Engineer: The target is the quinol monooxygenase YgiN.

Target sequence: MVKFGLLVLLEAKPGKEAEAAAFLKSALPLVEAEPETTAWFGIQIGPSTFGIFDVFPDEAGRQAHLTGKVAAALMEKAADLFQGSPNIQQANVLASKLPK

Starting minibinder: SLSALEREVERELDRLPSSVKRALFRFIFLVKQMRQLVRSDDSSDKKVKRKALKKYARLIAEQFKKLMKDSPNVELRRLLAAVFEAVEALFHQQ

Analyst: Every structure and outcome here is computed, and none is measured.

Engineer: What is the net effect on binding of lysine in place of Arg22 and histidine in place of Tyr56 in the binder?

Analyst: A predicted net loss. Arg22, in helix 2, forms a salt bridge with target Asp80, while Tyr56, in helix 3, hydrogen-bonds to target Gln63 and rests against Thr67. The mutant has no reliable pose, so neither change can be singled out. The starting design remains our reference, the best so far.

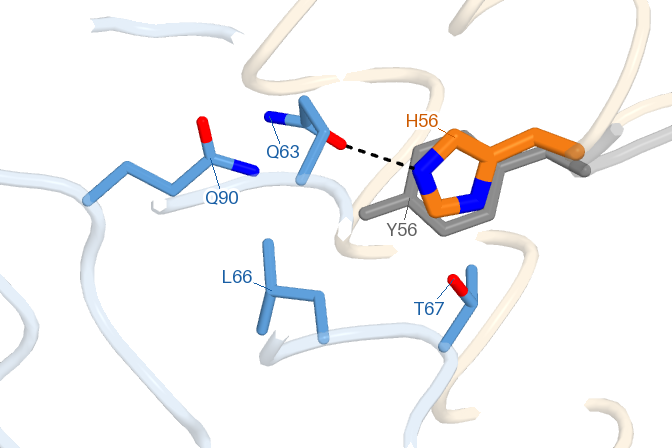
Histidine in place of Tyr56 near target Gln63 and Thr67, with the old side chain gray, the new one orange and target residues blue. In every panel, a dashed line is a polar contact in that particular model; the text goes by what most predictions agree on, which may be fewer bonds.

Engineer: Is lysine in place of Gln36, in helix 2, a help or a hindrance?

Analyst: Neither, by the prediction, so it is not kept. Glutamine hydrogen-bonds to the target backbone at Ile88 and Gln90. Lysine retains only the Ile88 bond, and binder Gln33 also loses contacts with that strand. One polar anchor here may suffice.

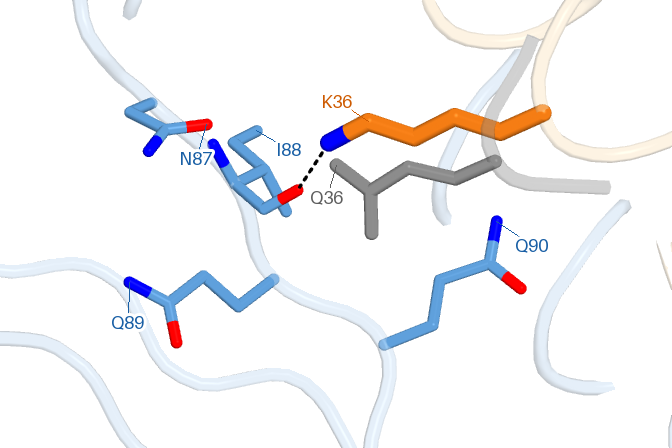
Lysine in place of Gln36, with target Ile88, Gln89 and Gln90.

Engineer: What happens to affinity with arginine in place of Lys21, also in helix 2?

Analyst: Predicted affinity rises, and this mutant becomes the reference. Either side chain puts a positive charge near target Lys13, but binder Asp14 now forms a salt bridge with that lysine. The gain may be indirect, or reflect arginine's more widely spread charge.

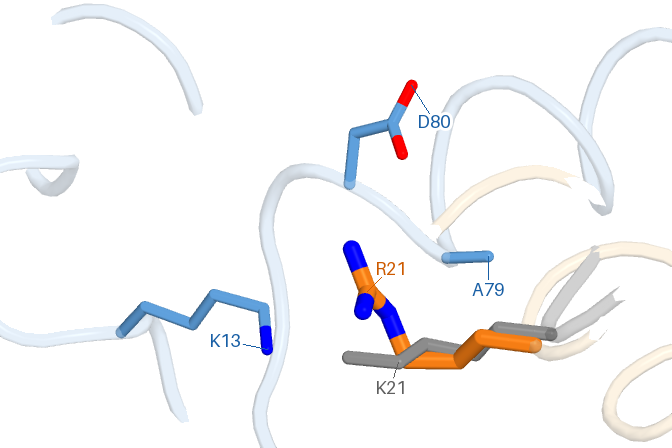
Arginine in place of Lys21, with target Lys13, Ala79 and Asp80.

Engineer: What is the net effect of isoleucine in place of Tyr56?

Analyst: A large predicted loss, with no dependable pose. Isoleucine has neither tyrosine's ring nor a group that can hydrogen-bond to target Gln63, so this spot probably wants more than hydrophobic bulk.

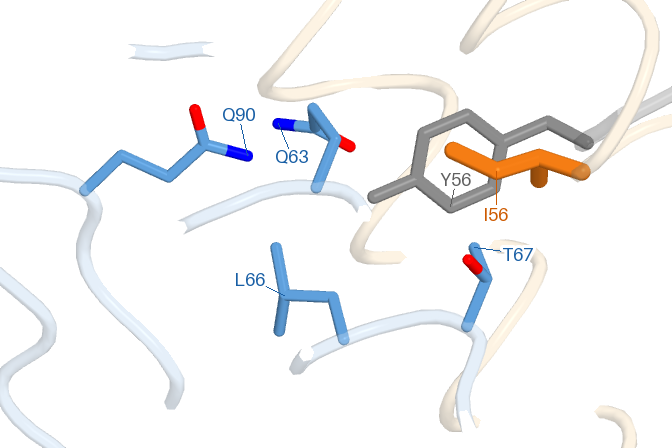
Isoleucine in place of Tyr56, with target Gln63, Leu66 and Thr67.

Engineer: Your verdict on glutamine in place of both Glu10 and Tyr56?

Analyst: A major hindrance in the model. Glu10, in helix 1, hydrogen-bonds to target Ser85, but the mutant's placement is too uncertain to read new contacts. Glutamine at 56 is polar yet has no ring to lay against target Thr67, which may matter, though either change could be responsible.

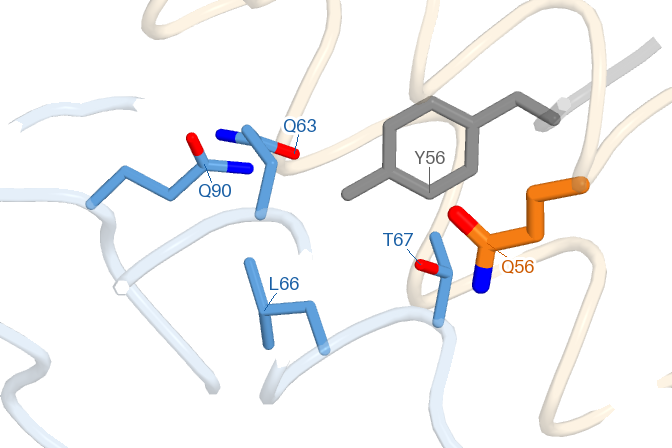
Glutamine in place of Tyr56, overlaid on the earlier pose beside target Gln63 and Thr67.

Engineer: How does affinity respond to tyrosine in place of Leu13 and leucine in place of Arg22?

Analyst: Predicted affinity falls steeply, and no convincing pose emerges. Leu13, in helix 1, sits against the target's Gly84–Ser85 loop, where tyrosine might be too bulky. Leucine at 22 cannot pair with target Asp80. Both explanations are plausible.

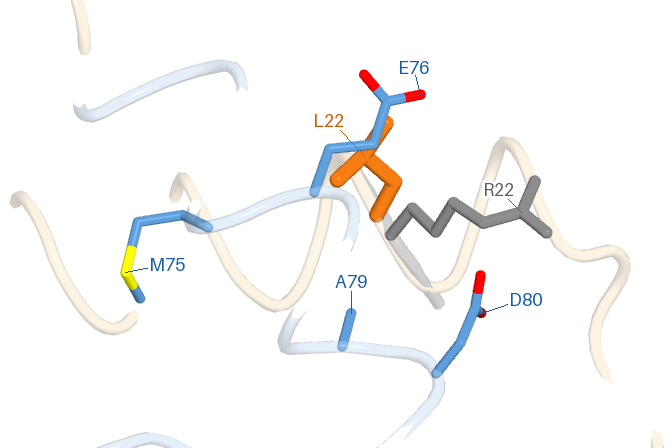
Leucine in place of Arg22, overlaid on the earlier pose beside target Glu76 and Asp80.

Engineer: What is the net result of leucine in place of both Lys32 and Gln36, along helix 2?

Analyst: A large computed loss. The hydrogen bonds from Lys32 to target Ser85 and from Gln36 to the target backbone vanish, as do two from binder Gln33. The leucines only graze the surface, suggesting that this exposed backbone needs polar partners.

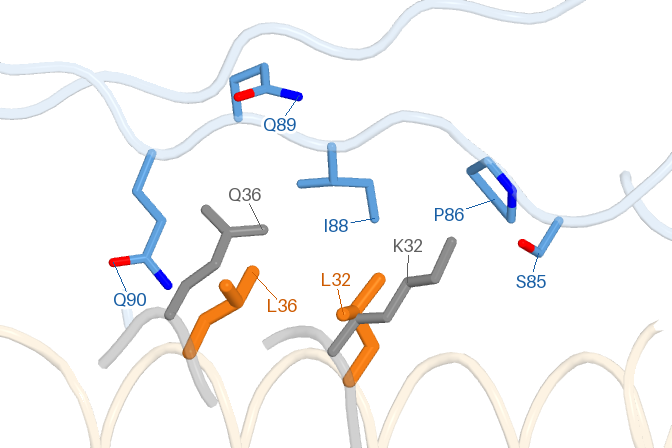
Leucines in place of Lys32 and Gln36, with target Ser85, Pro86, Ile88 and Gln90.

Engineer: Do serine in place of Lys32 and isoleucine in place of Val48 help or hinder?

Analyst: Neither, as modelled, and the reference stands. Serine gives up the bond to target Ser85, which therefore looks dispensable. Isoleucine, in helix 3, covers target Glu59 and Ala60 much as valine does.

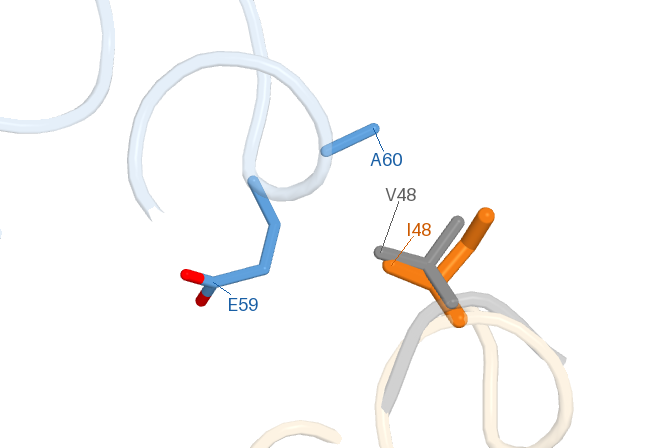
Isoleucine in place of Val48, with target Glu59 and Ala60.

Engineer: What does affinity do with leucine in place of Glu10 and asparagine in place of Gln36?

Analyst: It is predicted to fall sharply. Leucine loses contact with target Ser85. Asparagine, one carbon shorter than glutamine, makes neither backbone bond and just brushes target Gln90. Reach probably matters at 36, although the two changes share the result.

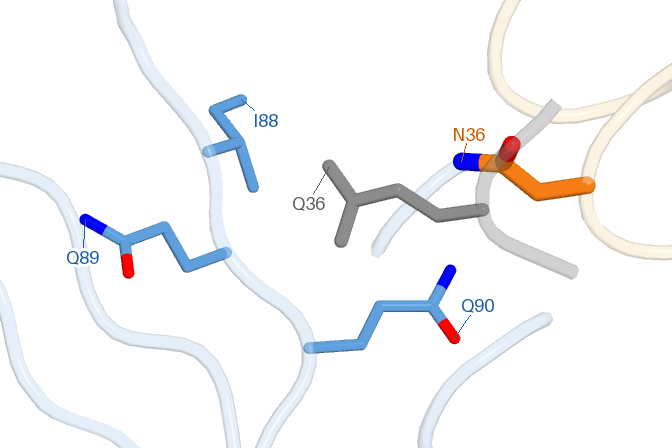
Asparagine in place of Gln36, with target Ile88, Gln89 and Gln90.

Engineer: And the net effect of isoleucine in place of Arg26, in helix 2, with histidine in place of Tyr56?

Analyst: No net effect is predicted, so neither is adopted. Position 26 shifts from target Ala72 to Met75 and Glu76. Histidine preserves the Gln63 hydrogen bond and the Thr67 packing, so a smaller polar ring can apparently serve in this setting.

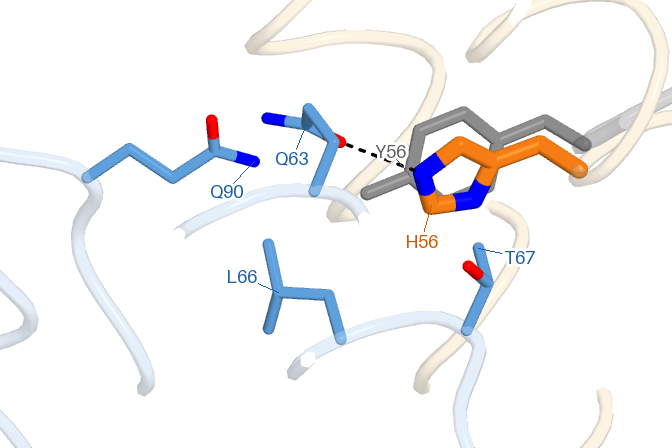
Histidine in place of Tyr56, with target Gln63, Leu66 and Thr67.

Engineer: How do you judge lysine in place of Arg22 with arginine in place of Leu37, in helix 2?

Analyst: A serious predicted hindrance. Lysine keeps the salt bridge to target Asp80, while Arg37 trades leucine's packing on target Gln63 for a salt bridge with Glu59. Those contacts don't explain the loss. Both mutants carrying Lys22 fare worse, but each has a second change.

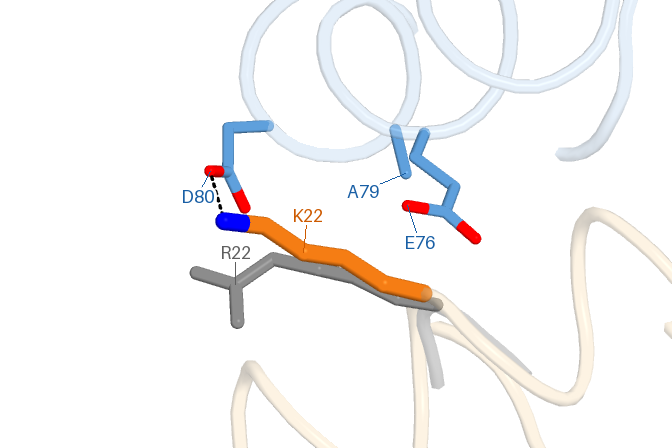
Lysine in place of Arg22, with target Glu76, Ala79 and Asp80.

Engineer: What happens to affinity with histidine in place of Leu13 and threonine in place of Lys32?

Analyst: Computed affinity falls. Histidine leaves target Gly84 and Ser85 to hydrogen-bond with target Lys13, and threonine makes no lasting contact. Binder Glu10 and Asp14 also lose their partners, so helix 1 may be less well seated.

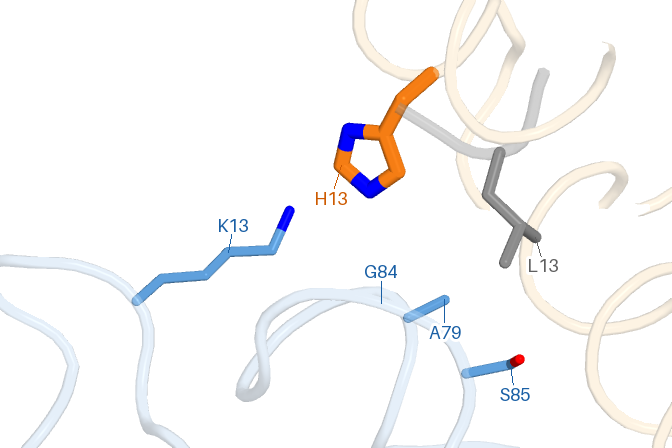
Histidine in place of Leu13, with target Lys13, Gly84 and Ser85.

Engineer: What comes of lysine in place of Ser44 and aspartate in place of Leu59?

Analyst: A large net loss in predicted binding. Ser44, in a loop, hardly reaches the target, and lysine finds no stable partner. Leu59, in helix 3, packs against target Thr67, which aspartate does not. Swapping that nonpolar contact for a charge is a plausible cause.

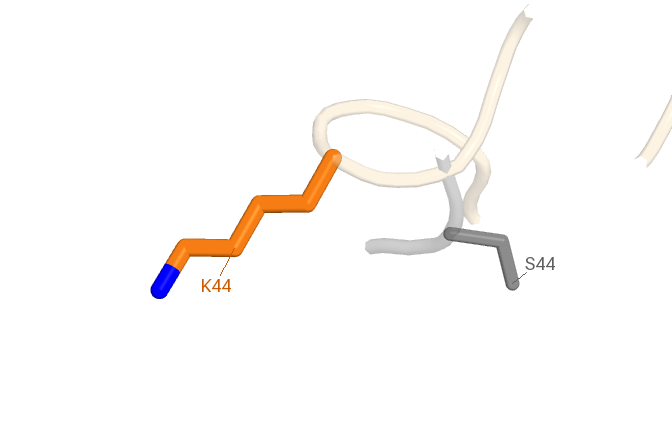
Lysine in place of Ser44, with the old binder overlaid on the new pose and no target residue close enough to draw.

Engineer: Are glutamine in place of Lys32 and threonine in place of Leu37 a help or a hindrance?

Analyst: A predicted help, and both enter the reference. Gln32 bonds to the backbone of target Pro86 instead of to Ser85. Thr37 replaces packing on target Gln63 with hydrogen bonds to Gln63 and Gln90. Binder Arg21 also gains backbone bonds to target Ala79 and Phe82, though the Asp14 salt bridge goes. Better polar pairing probably contributes, but the credit can't be divided.

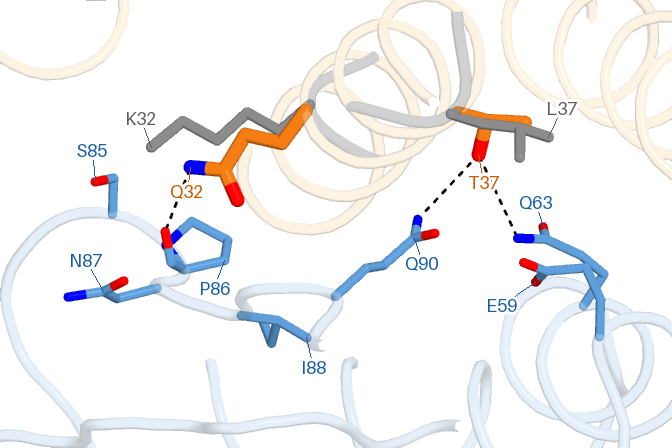
Glutamine in place of Lys32 and threonine in place of Leu37, with target Gln63, Pro86 and Gln90.

Engineer: Where does affinity go with tyrosine in place of Phe25 and glycine in place of Gln33, both in helix 2?

Analyst: Down, in the prediction. Tyrosine keeps phenylalanine's contacts, including target Met75, Ala79 and Pro86. Glycine forfeits the packing on target Leu66 and Ile88, leaving only a backbone bond to Gln90, and may loosen the helix. That makes it the likelier cause, though it isn't isolated.

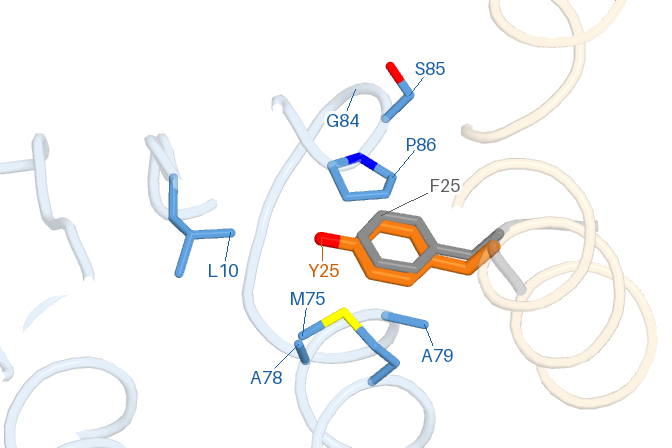
Tyrosine in place of Phe25, with target Met75, Ala78, Ala79 and Pro86.

Engineer: What is the net effect of tyrosine in place of Arg26 and asparagine in place of Ser40?

Analyst: A net gain in predicted binding, and the reference takes both. Tyrosine keeps the contact with target Ala72 and adds Met75, a nonpolar patch that should suit a ring. In the loop after helix 2, asparagine hydrogen-bonds to target Gln90, where serine has no regular partner. Either or both may contribute.

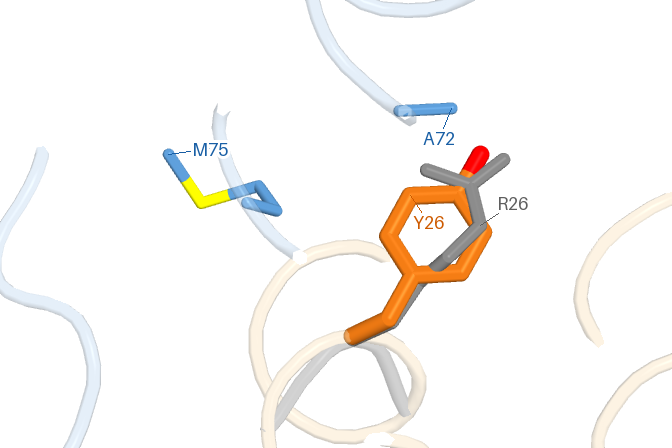
Tyrosine in place of Arg26, with target Ala72 and Met75.

Engineer: Your verdict on serine in place of Leu13 and glutamate in place of Phe29?

Analyst: A strong hindrance, as computed. Serine loses touch with target Ser85. Phe29, in helix 2, nestles among target Leu66, Met75, Pro86 and Ile88, and glutamate retains only Met75 and Ile88. A charge in such oily surroundings is probably costly, although the serine may add to the loss.

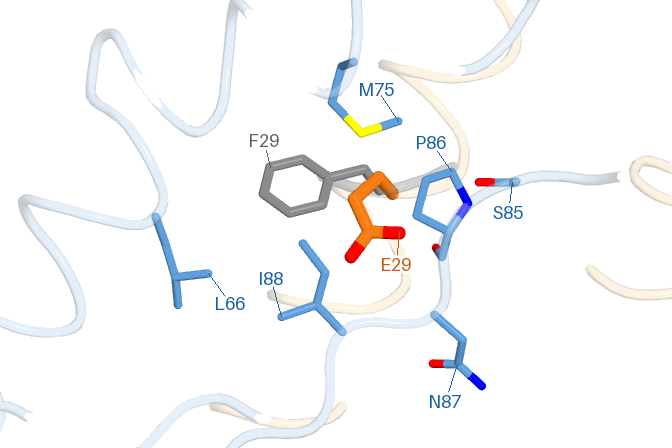
Glutamate in place of Phe29, with target Leu66, Met75, Pro86 and Ile88.

Engineer: What happens to affinity with valine in place of Arg22 and phenylalanine in place of Gln33?

Analyst: Predicted affinity falls a long way, with no trustworthy pose. Valine cannot form the salt bridge to target Asp80, and phenylalanine cannot reproduce glutamine's side-chain bonds to target Ile88 and Gln90. Either could explain it.

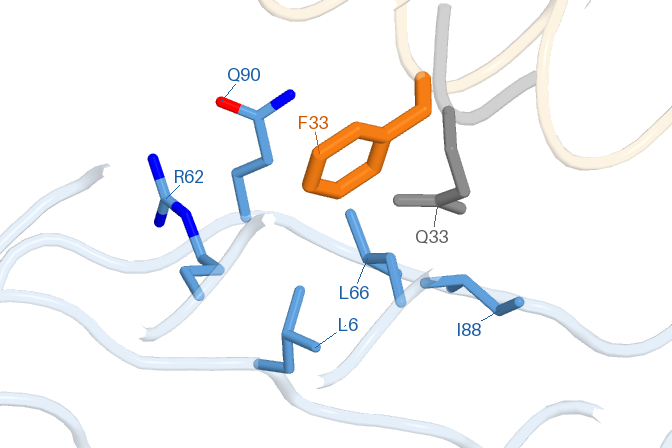
Phenylalanine in place of Gln33, with target Leu66, Ile88 and Gln90.

Engineer: Which design comes out best overall?

Analyst: The one carrying Arg21, Tyr26, Gln32, Thr37 and Asn40. It is predicted to bind far better than the start, with a confidently modelled interface.

Final sequence: SLSALEREVERELDRLPSSVRRALFYFIFLVQQMRQTVRNDDSSDKKVKRKALKKYARLIAEQFKKLMKDSPNVELRRLLAAVFEAVEALFHQQ

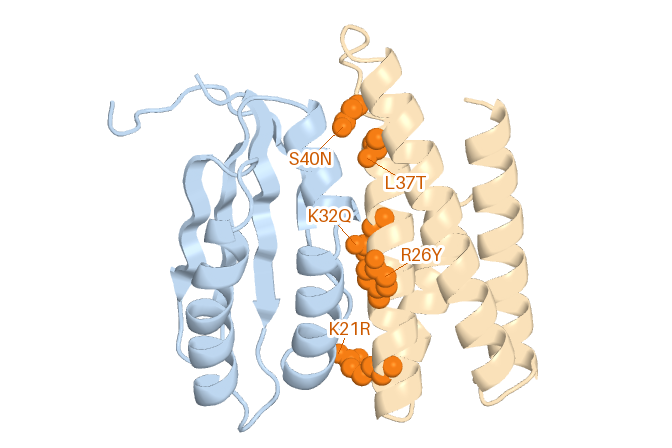
The final complex, with the target pale blue, the binder pale orange and the changed side chains as orange spheres.

Engineer: So what does this target want from a binder?

Analyst: The predictions favor a helix 2 with an aromatic center and polar ends. Binder Phe25, Tyr26 and Phe29 cover the nonpolar surface around target Met75. At one end, Arg21 bonds to the target backbone and Arg22 pairs with target Asp80. At the other, binder Gln32, Gln33, Gln36, Thr37 and Asn40 hydrogen-bond along the target from Pro86 to Gln90. Helix 3 does best with a hydrogen-bonding ring at 56 facing target Gln63, and keeps leucine at 59 against Thr67. Helix 1 keeps Glu10 and Leu13 beside target Ser85.

The predictions disfavor isoleucine at 56. With less certainty, because the changes come in pairs, they also argue against acidic residues at 29 or 59, nonpolar ones at 22, 33 or 36, and shortening the side chain at 33 or 36.